Biochemist: The target is an orphan protein from Shewanella: MIGTQQASTCFYLPTPPELTEKWSHLDVDATQALIELNGNHWRKVLTIMAKIVVKEQDWRQYRDRHLLKQGESIAIGANNLCREAQLHIICGKKSADDLNLDSAEFVPLDMQGTSLLKHPNKDIYLCPYLDYRQFPNIQINLLRQALGLAPLN

The starting minibinder is: QKLSPKERKIKKIILEEMKKLYKKNGFKPGEELEKKARKVAKKILKKESGIEKIDDDSFDELLQEFYDEIKSSSSSSSQ

Structural biologist: All structures and binding effects here are predicted by computation, not measured.

Biochemist: What happens with D57→E, D60→S, E61→Q and Y67→F in the binder's third helix?

Structural biologist: The modelled interaction gets much weaker. Originally, D57 forms salt bridges with target R60 and R63, D60 with target R43, and E61 with target K51, while Y67 rests against target Y132 and R133. The mutant cannot be placed reliably. Removing two negative charges opposite a basic surface is a plausible cause, though no substitution is isolated.

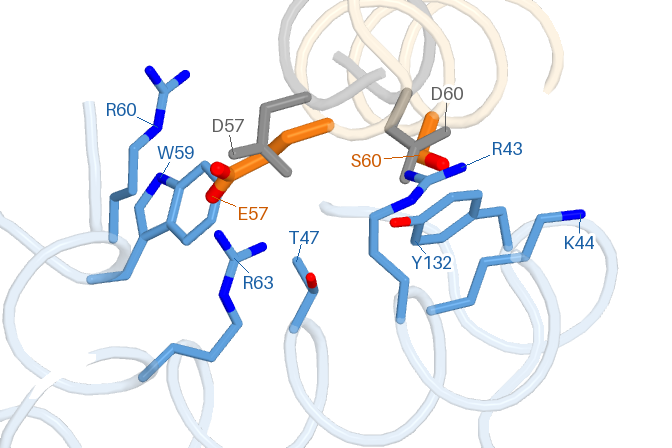
D57→E and D60→S overlaid on the earlier pose, with old side chains gray, new ones orange, and target residues, including R43, R60, R63 and Y132, blue. These views use one predicted model apiece and draw its polar contacts as dashes; the text goes by what most predictions agree on, which may be fewer bonds.

Biochemist: And P29→T, in a loop of the starting binder?

Structural biologist: The predicted effect is positive, and this mutant becomes the current lead. Proline lies against target R133, whereas threonine only grazes it, so the contacts don't explain the gain.

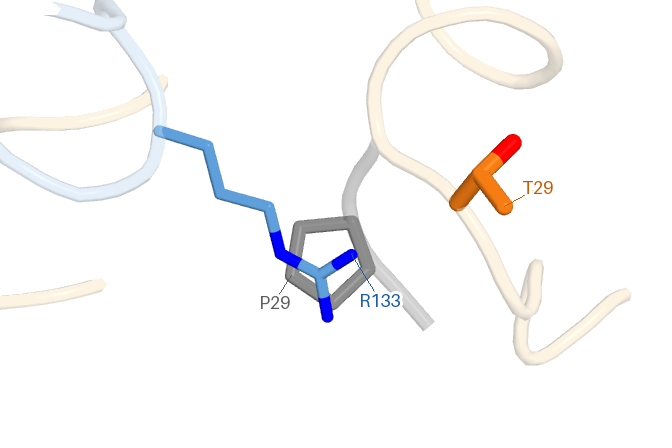
P29→T beside target R133, with the old binder overlaid on the new pose.

Biochemist: Keeping T29, what about L21→K, K46→E, D57→E and Q64→M?

Structural biologist: The modelled interface deteriorates. Binder positions 21 and 46, in the first and second helices, make no lasting target contact, and E57 retains the bridges to target R60 and R63. In the third helix, M64 fits against target Y132, P136 and N137 but loses glutamine's hydrogen bond to target K51. That loss may matter, although the other substitutions could contribute.

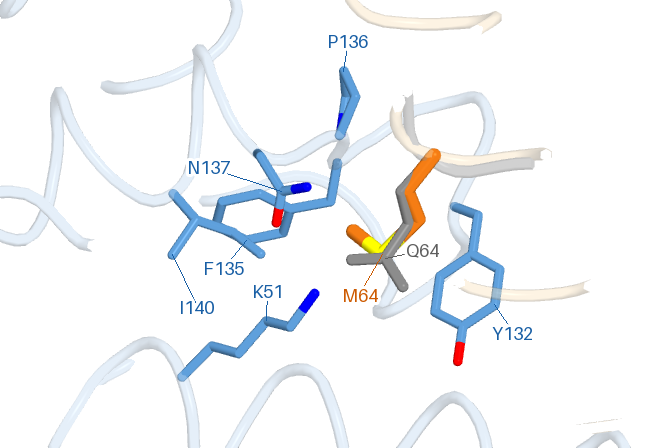
Q64→M among target K51, Y132, P136 and N137.

Biochemist: How does the combination of K28→Y, D57→E, Q64→E and D68→E fare?

Structural biologist: It is far less likely to bind, by the model, and has no dependable pose. In the current lead, loop residue K28 has no steady target partner, D57 pairs with target R60 and R63, Q64 hydrogen-bonds to target K51, and D68 to the backbone of target N137 and I138. Extra negative charge seems insufficient in itself; side-chain length may matter too.

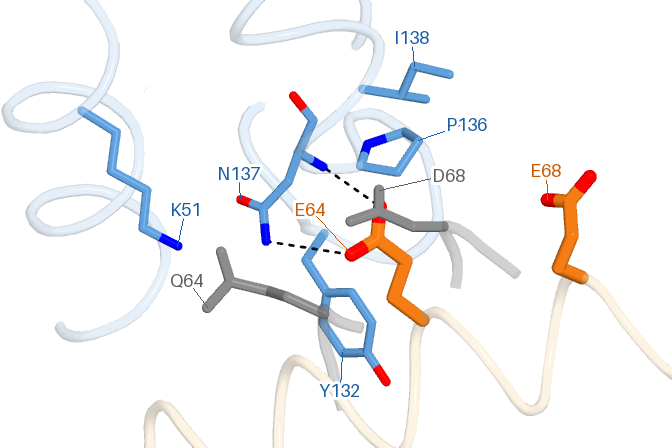
Q64→E and D68→E with target K51, Y132, N137 and I138.

Biochemist: What does K71→Y do, late in the third helix?

Structural biologist: The modelled interaction gets stronger, so Y71 joins the current lead. Lysine leans only on target Q139. Tyrosine spreads across target P136, I138 and Q139 and hydrogen-bonds to that glutamine. Its broad ring probably suits the nonpolar proline and isoleucine better than a flexible, charged chain does.

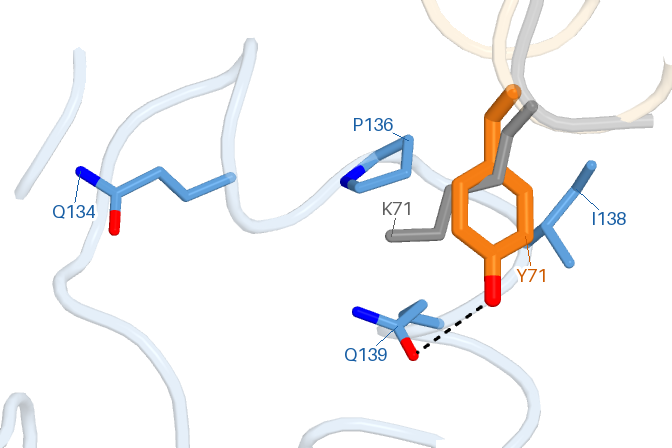
K71→Y beside target P136, I138 and Q139.

Biochemist: And K9→R, in the first helix?

Structural biologist: The predicted effect is neutral, and K9 stays. The substitution preserves the positive charge, and neither side chain engages the target consistently.

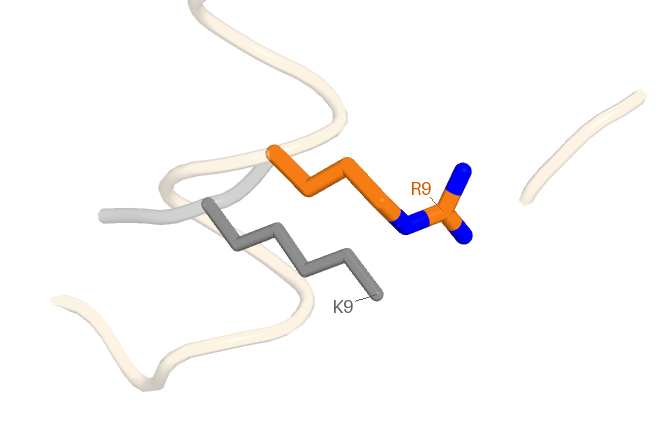
K9→R, with no target residue near enough to draw.

Biochemist: What about D55→E, in the loop before the third helix?

Structural biologist: The modelled interaction is essentially unchanged, so D55 is kept. Neither acid holds a target contact. Elsewhere, binder E34 comes near the similarly charged target D131, with no evident net cost.

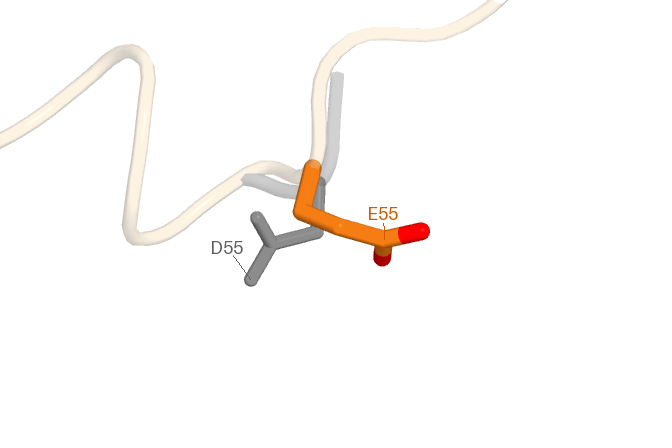
D55→E, with no target residue within drawing range.

Biochemist: Suppose the third helix takes D56→K, D60→E, E61→L and Q64→F?

Structural biologist: The predicted effect is strongly negative, with no trustworthy placement. In the current lead, D56 and D60 both pair with target R43, while E61 and Q64 engage target K51. The mutant would put a lysine by that arginine and replace the target lysine's polar partners with hydrophobic groups. Either mismatch could contribute.

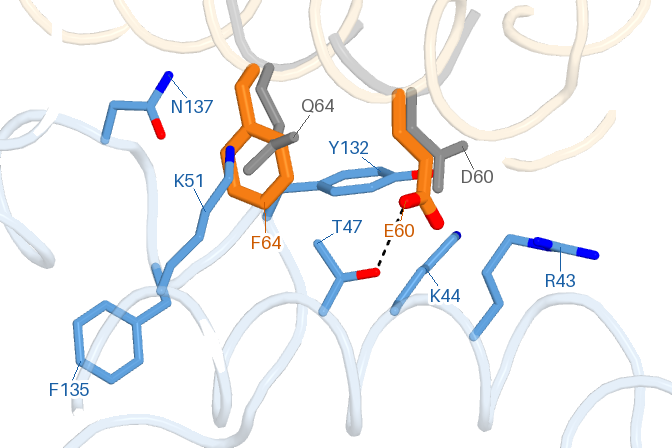
Q64→F and D60→E with target R43, K51, Y132 and N137.

Biochemist: What about D68→V alone, in the same helix?

Structural biologist: The modelled interface deteriorates sharply. Aspartate nestles against target N137 and I138 and hydrogen-bonds to their backbone. Valine's side chain cannot make those bonds and merely brushes that segment. Binder Q64 also trades its hydrogen bond with target K51 for one with the backbone of target N137. New contacts with target W59 and P136 don't compensate, which suggests that position 68 needs a hydrogen-bond acceptor.

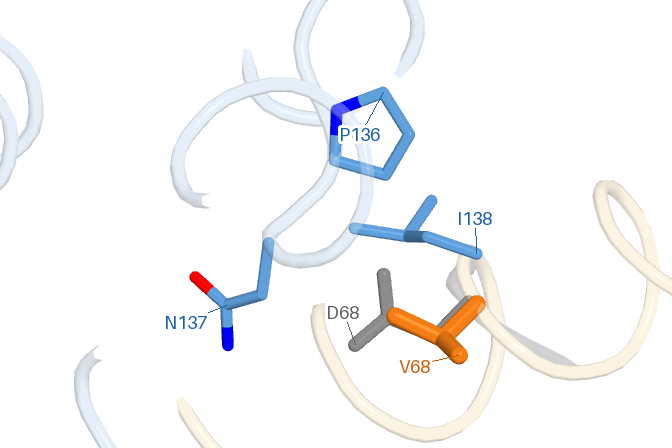
D68→V facing target P136, N137 and I138.

Biochemist: And shortening a nearby acid, with E61→D?

Structural biologist: By the model, the mutant is about as likely to bind, and E61 stays. Glutamate bridges to target K51 and lies against target W59; aspartate gives up both and pairs with target R60. Having another basic partner nearby may explain the tolerance.

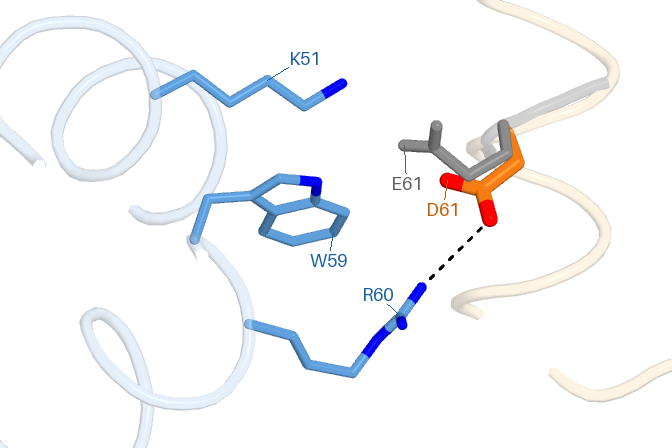
E61→D among target K51, W59 and R60.

Biochemist: What follows from E34→W, R38→Y, D57→N and E61→K?

Structural biologist: A much weaker modelled interaction, without a settled pose. In the current lead's second helix, E34 pairs with target K44, while R38 sits near the likewise positive target R43. Any relief from removing R38 is presumably outweighed by losing the salt bridges of E34, D57 and E61 and introducing a lysine opposite target K51.

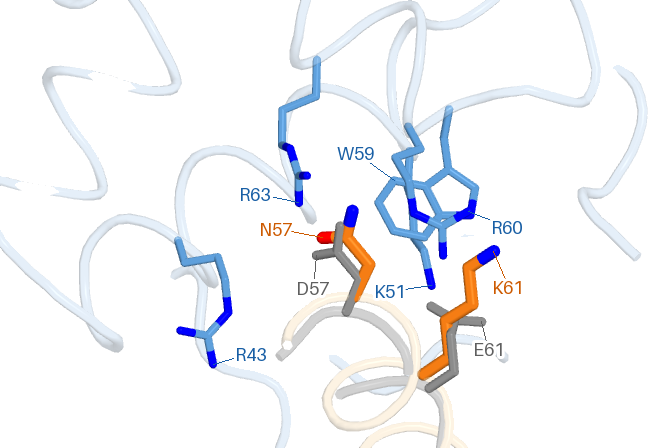
D57→N and E61→K overlaid on the earlier pose, near target K51, W59, R60 and R63.

Biochemist: How about M18→F, A37→L, K53→S and I70→L?

Structural biologist: The modelled interface improves, and all four enter the current lead. In the third helix, L70 reaches target R133, where isoleucine has no stable contact. Binder positions 18 and 37, in the first two helices, and 53, in a loop, still lack steady target contacts. Leucine may fit along the arginine's nonpolar stem, or the other substitutions may steady the binder's fold; their contributions can't be separated.

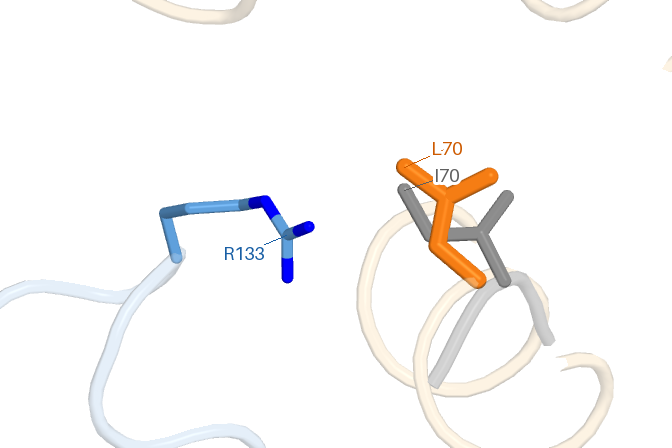
I70→L next to target R133.

Biochemist: From there, what do D56→E, D57→Q, Y67→D and L70→W do?

Structural biologist: They make binding far less likely, by the model, and no reliable arrangement emerges. E56 retains the charge that pairs with target R43, but Q57 cannot form salt bridges with target R60 and R63. D67 lacks the ring that covers target Y132 and R133, and W70 might crowd that arginine. Both charge and shape may be at fault.

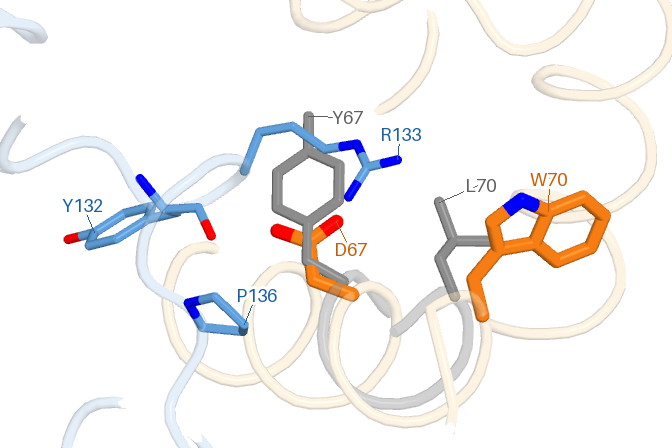
Y67→D and L70→W overlaid on the earlier pose, with target Y132, R133 and P136.

Biochemist: And T29→G, E34→W, D57→Q and D60→F?

Structural biologist: The predicted effect is heavily negative, leaving the binder's position uncertain. In the current lead, T29 now rests on target R133, and the three acids pair with target K44, R60, R63 and R43. Binder D60 also hydrogen-bonds to target Y132. Stripping these charges together probably removes too much attraction, though glycine could also loosen the loop.

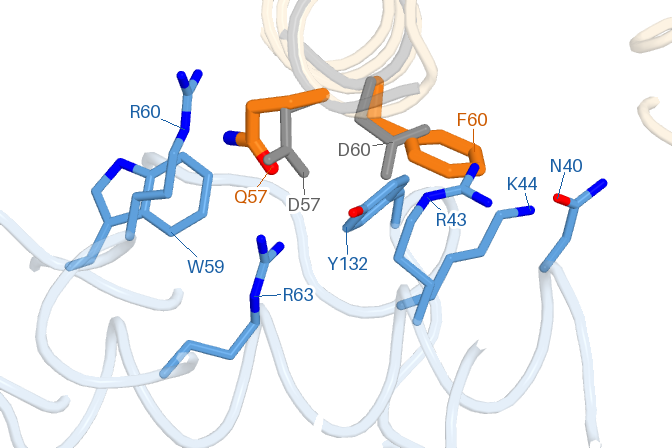
D60→F and D57→Q overlaid on the earlier pose, near target R43, R60, R63 and Y132.

Biochemist: What does S72→L do in the third helix?

Structural biologist: The modelled interaction holds about level, so S72 remains. Serine skims target I138 and leucine makes fuller contact, but that extra hydrophobic packing brings no clear predicted benefit.

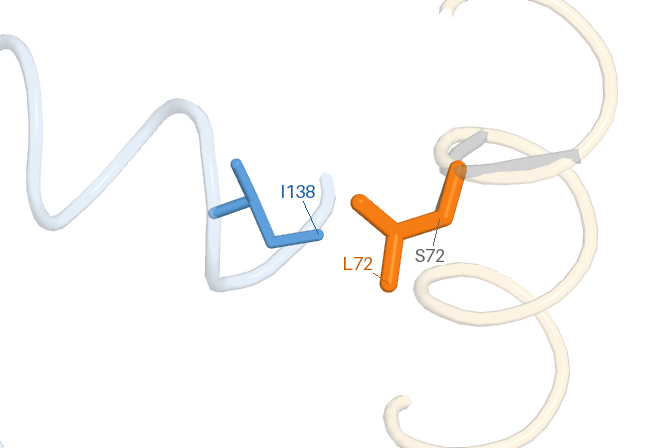
S72→L beside target I138.

Biochemist: What about Y67→V, D68→I, Y71→T and S76→Y?

Structural biologist: The modelled interface deteriorates greatly. V67 and T71 lose the tyrosines' target contacts, I68 loses the bonds to the backbone of target N137 and I138, and Y76, in the tail, finds no steady partner. The binder shifts, separating T29 from target R133 and E34 from target K44, although binder D57 gains a bridge to target R43. Together, Y67, D68 and Y71 appear to hold the binder in register.

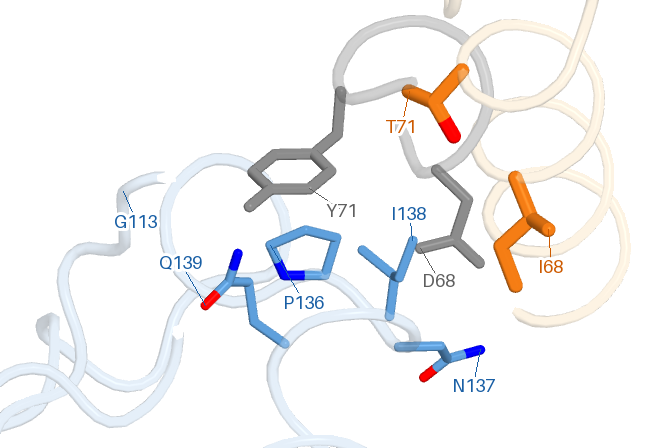
D68→I and Y71→T with target P136, N137, I138 and Q139.

Biochemist: And T29→V, back in the loop?

Structural biologist: The modelled interaction gets weaker, so T29 stays. Both side chains lie against target R133, so the contacts offer no explanation. Threonine outperforms both proline and the similarly shaped valine, hinting that its hydroxyl suits this loop.

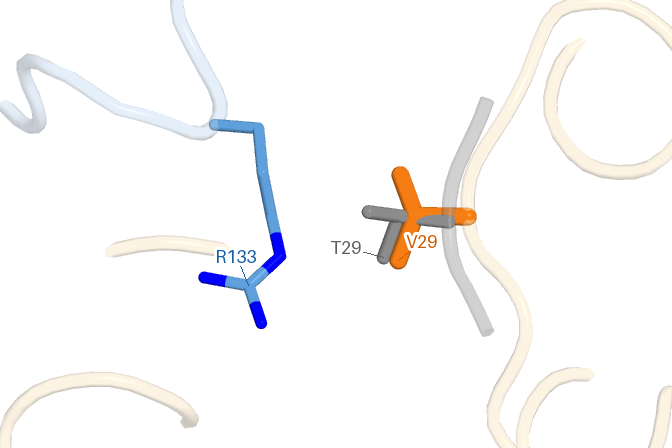
T29→V beside target R133.

Biochemist: What happens with D57→N, D60→S, E61→A and S76→Y?

Structural biologist: By the model, this mutant is much less likely to bind, and its pose is unresolved. In the current lead, D57 pairs with target R60 and R63, D60 with target R43, and E61 now with target R60; S76 has no regular contact. Neutralizing this acidic face is the likeliest cause, though no single substitution can be blamed.

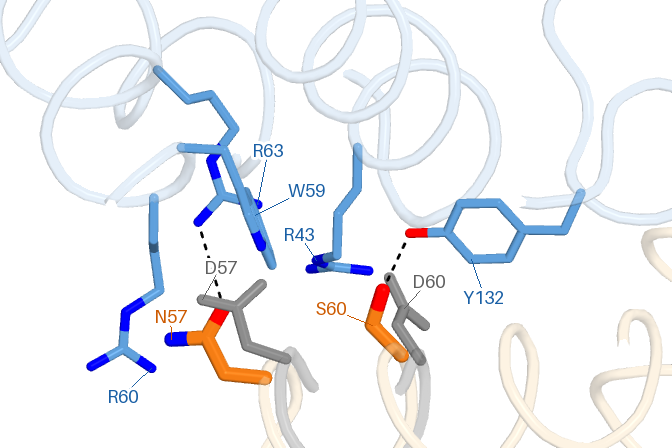
D57→N and D60→S with target R43, W59, R60, R63 and Y132.

Biochemist: Which design comes out best overall?

Structural biologist: The one carrying M18→F, P29→T, A37→L, K53→S, I70→L and K71→Y. Its modelled interaction is much stronger than the starting binder's, and its interface is confidently predicted.

Its sequence is: QKLSPKERKIKKIILEEFKKLYKKNGFKTGEELEKKLRKVAKKILKKESGIESIDDDSFDELLQEFYDELYSSSSSSSQ

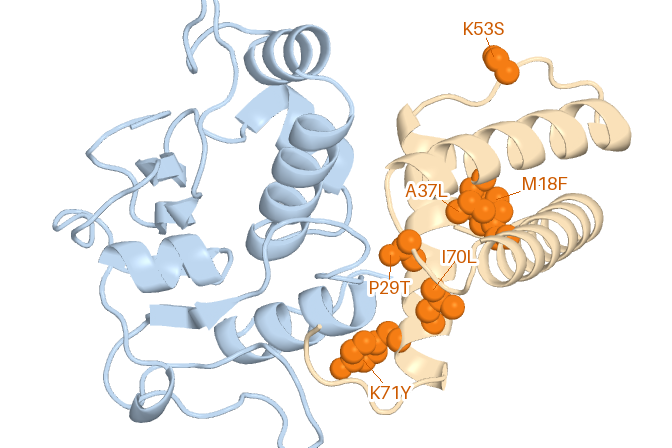
The whole final complex, with the target pale blue, the binder pale orange, and side chains that differ from the start as orange spheres.

Biochemist: So what does this target want from a binder?

Structural biologist: The predictions favor a third helix that begins with an acidic face: D56 and D60 for target R43, D57 for target R60 and R63, and either acid at 61. From the second helix, E34 adds a bridge to target K44.

Further along, they favor nonpolar surface mixed with well-placed hydrogen bonds. Binder L63, Y67 and L70 cover target Y132 and R133, and Y71 spans target P136, I138 and Q139. Binder Q64 bonds to target K51, and D68 to the backbone of target N137 and I138. In the loop beside target R133, threonine is preferred at 29.

The predictions argue against removing several acids at once, placing lysines opposite the basic patch, or putting a hydrophobic residue at 68. Shrinking Y67 and Y71 also looks unfavorable. Of these warnings, only the one at 68 rests on an isolated substitution; the others are inferred from combined changes.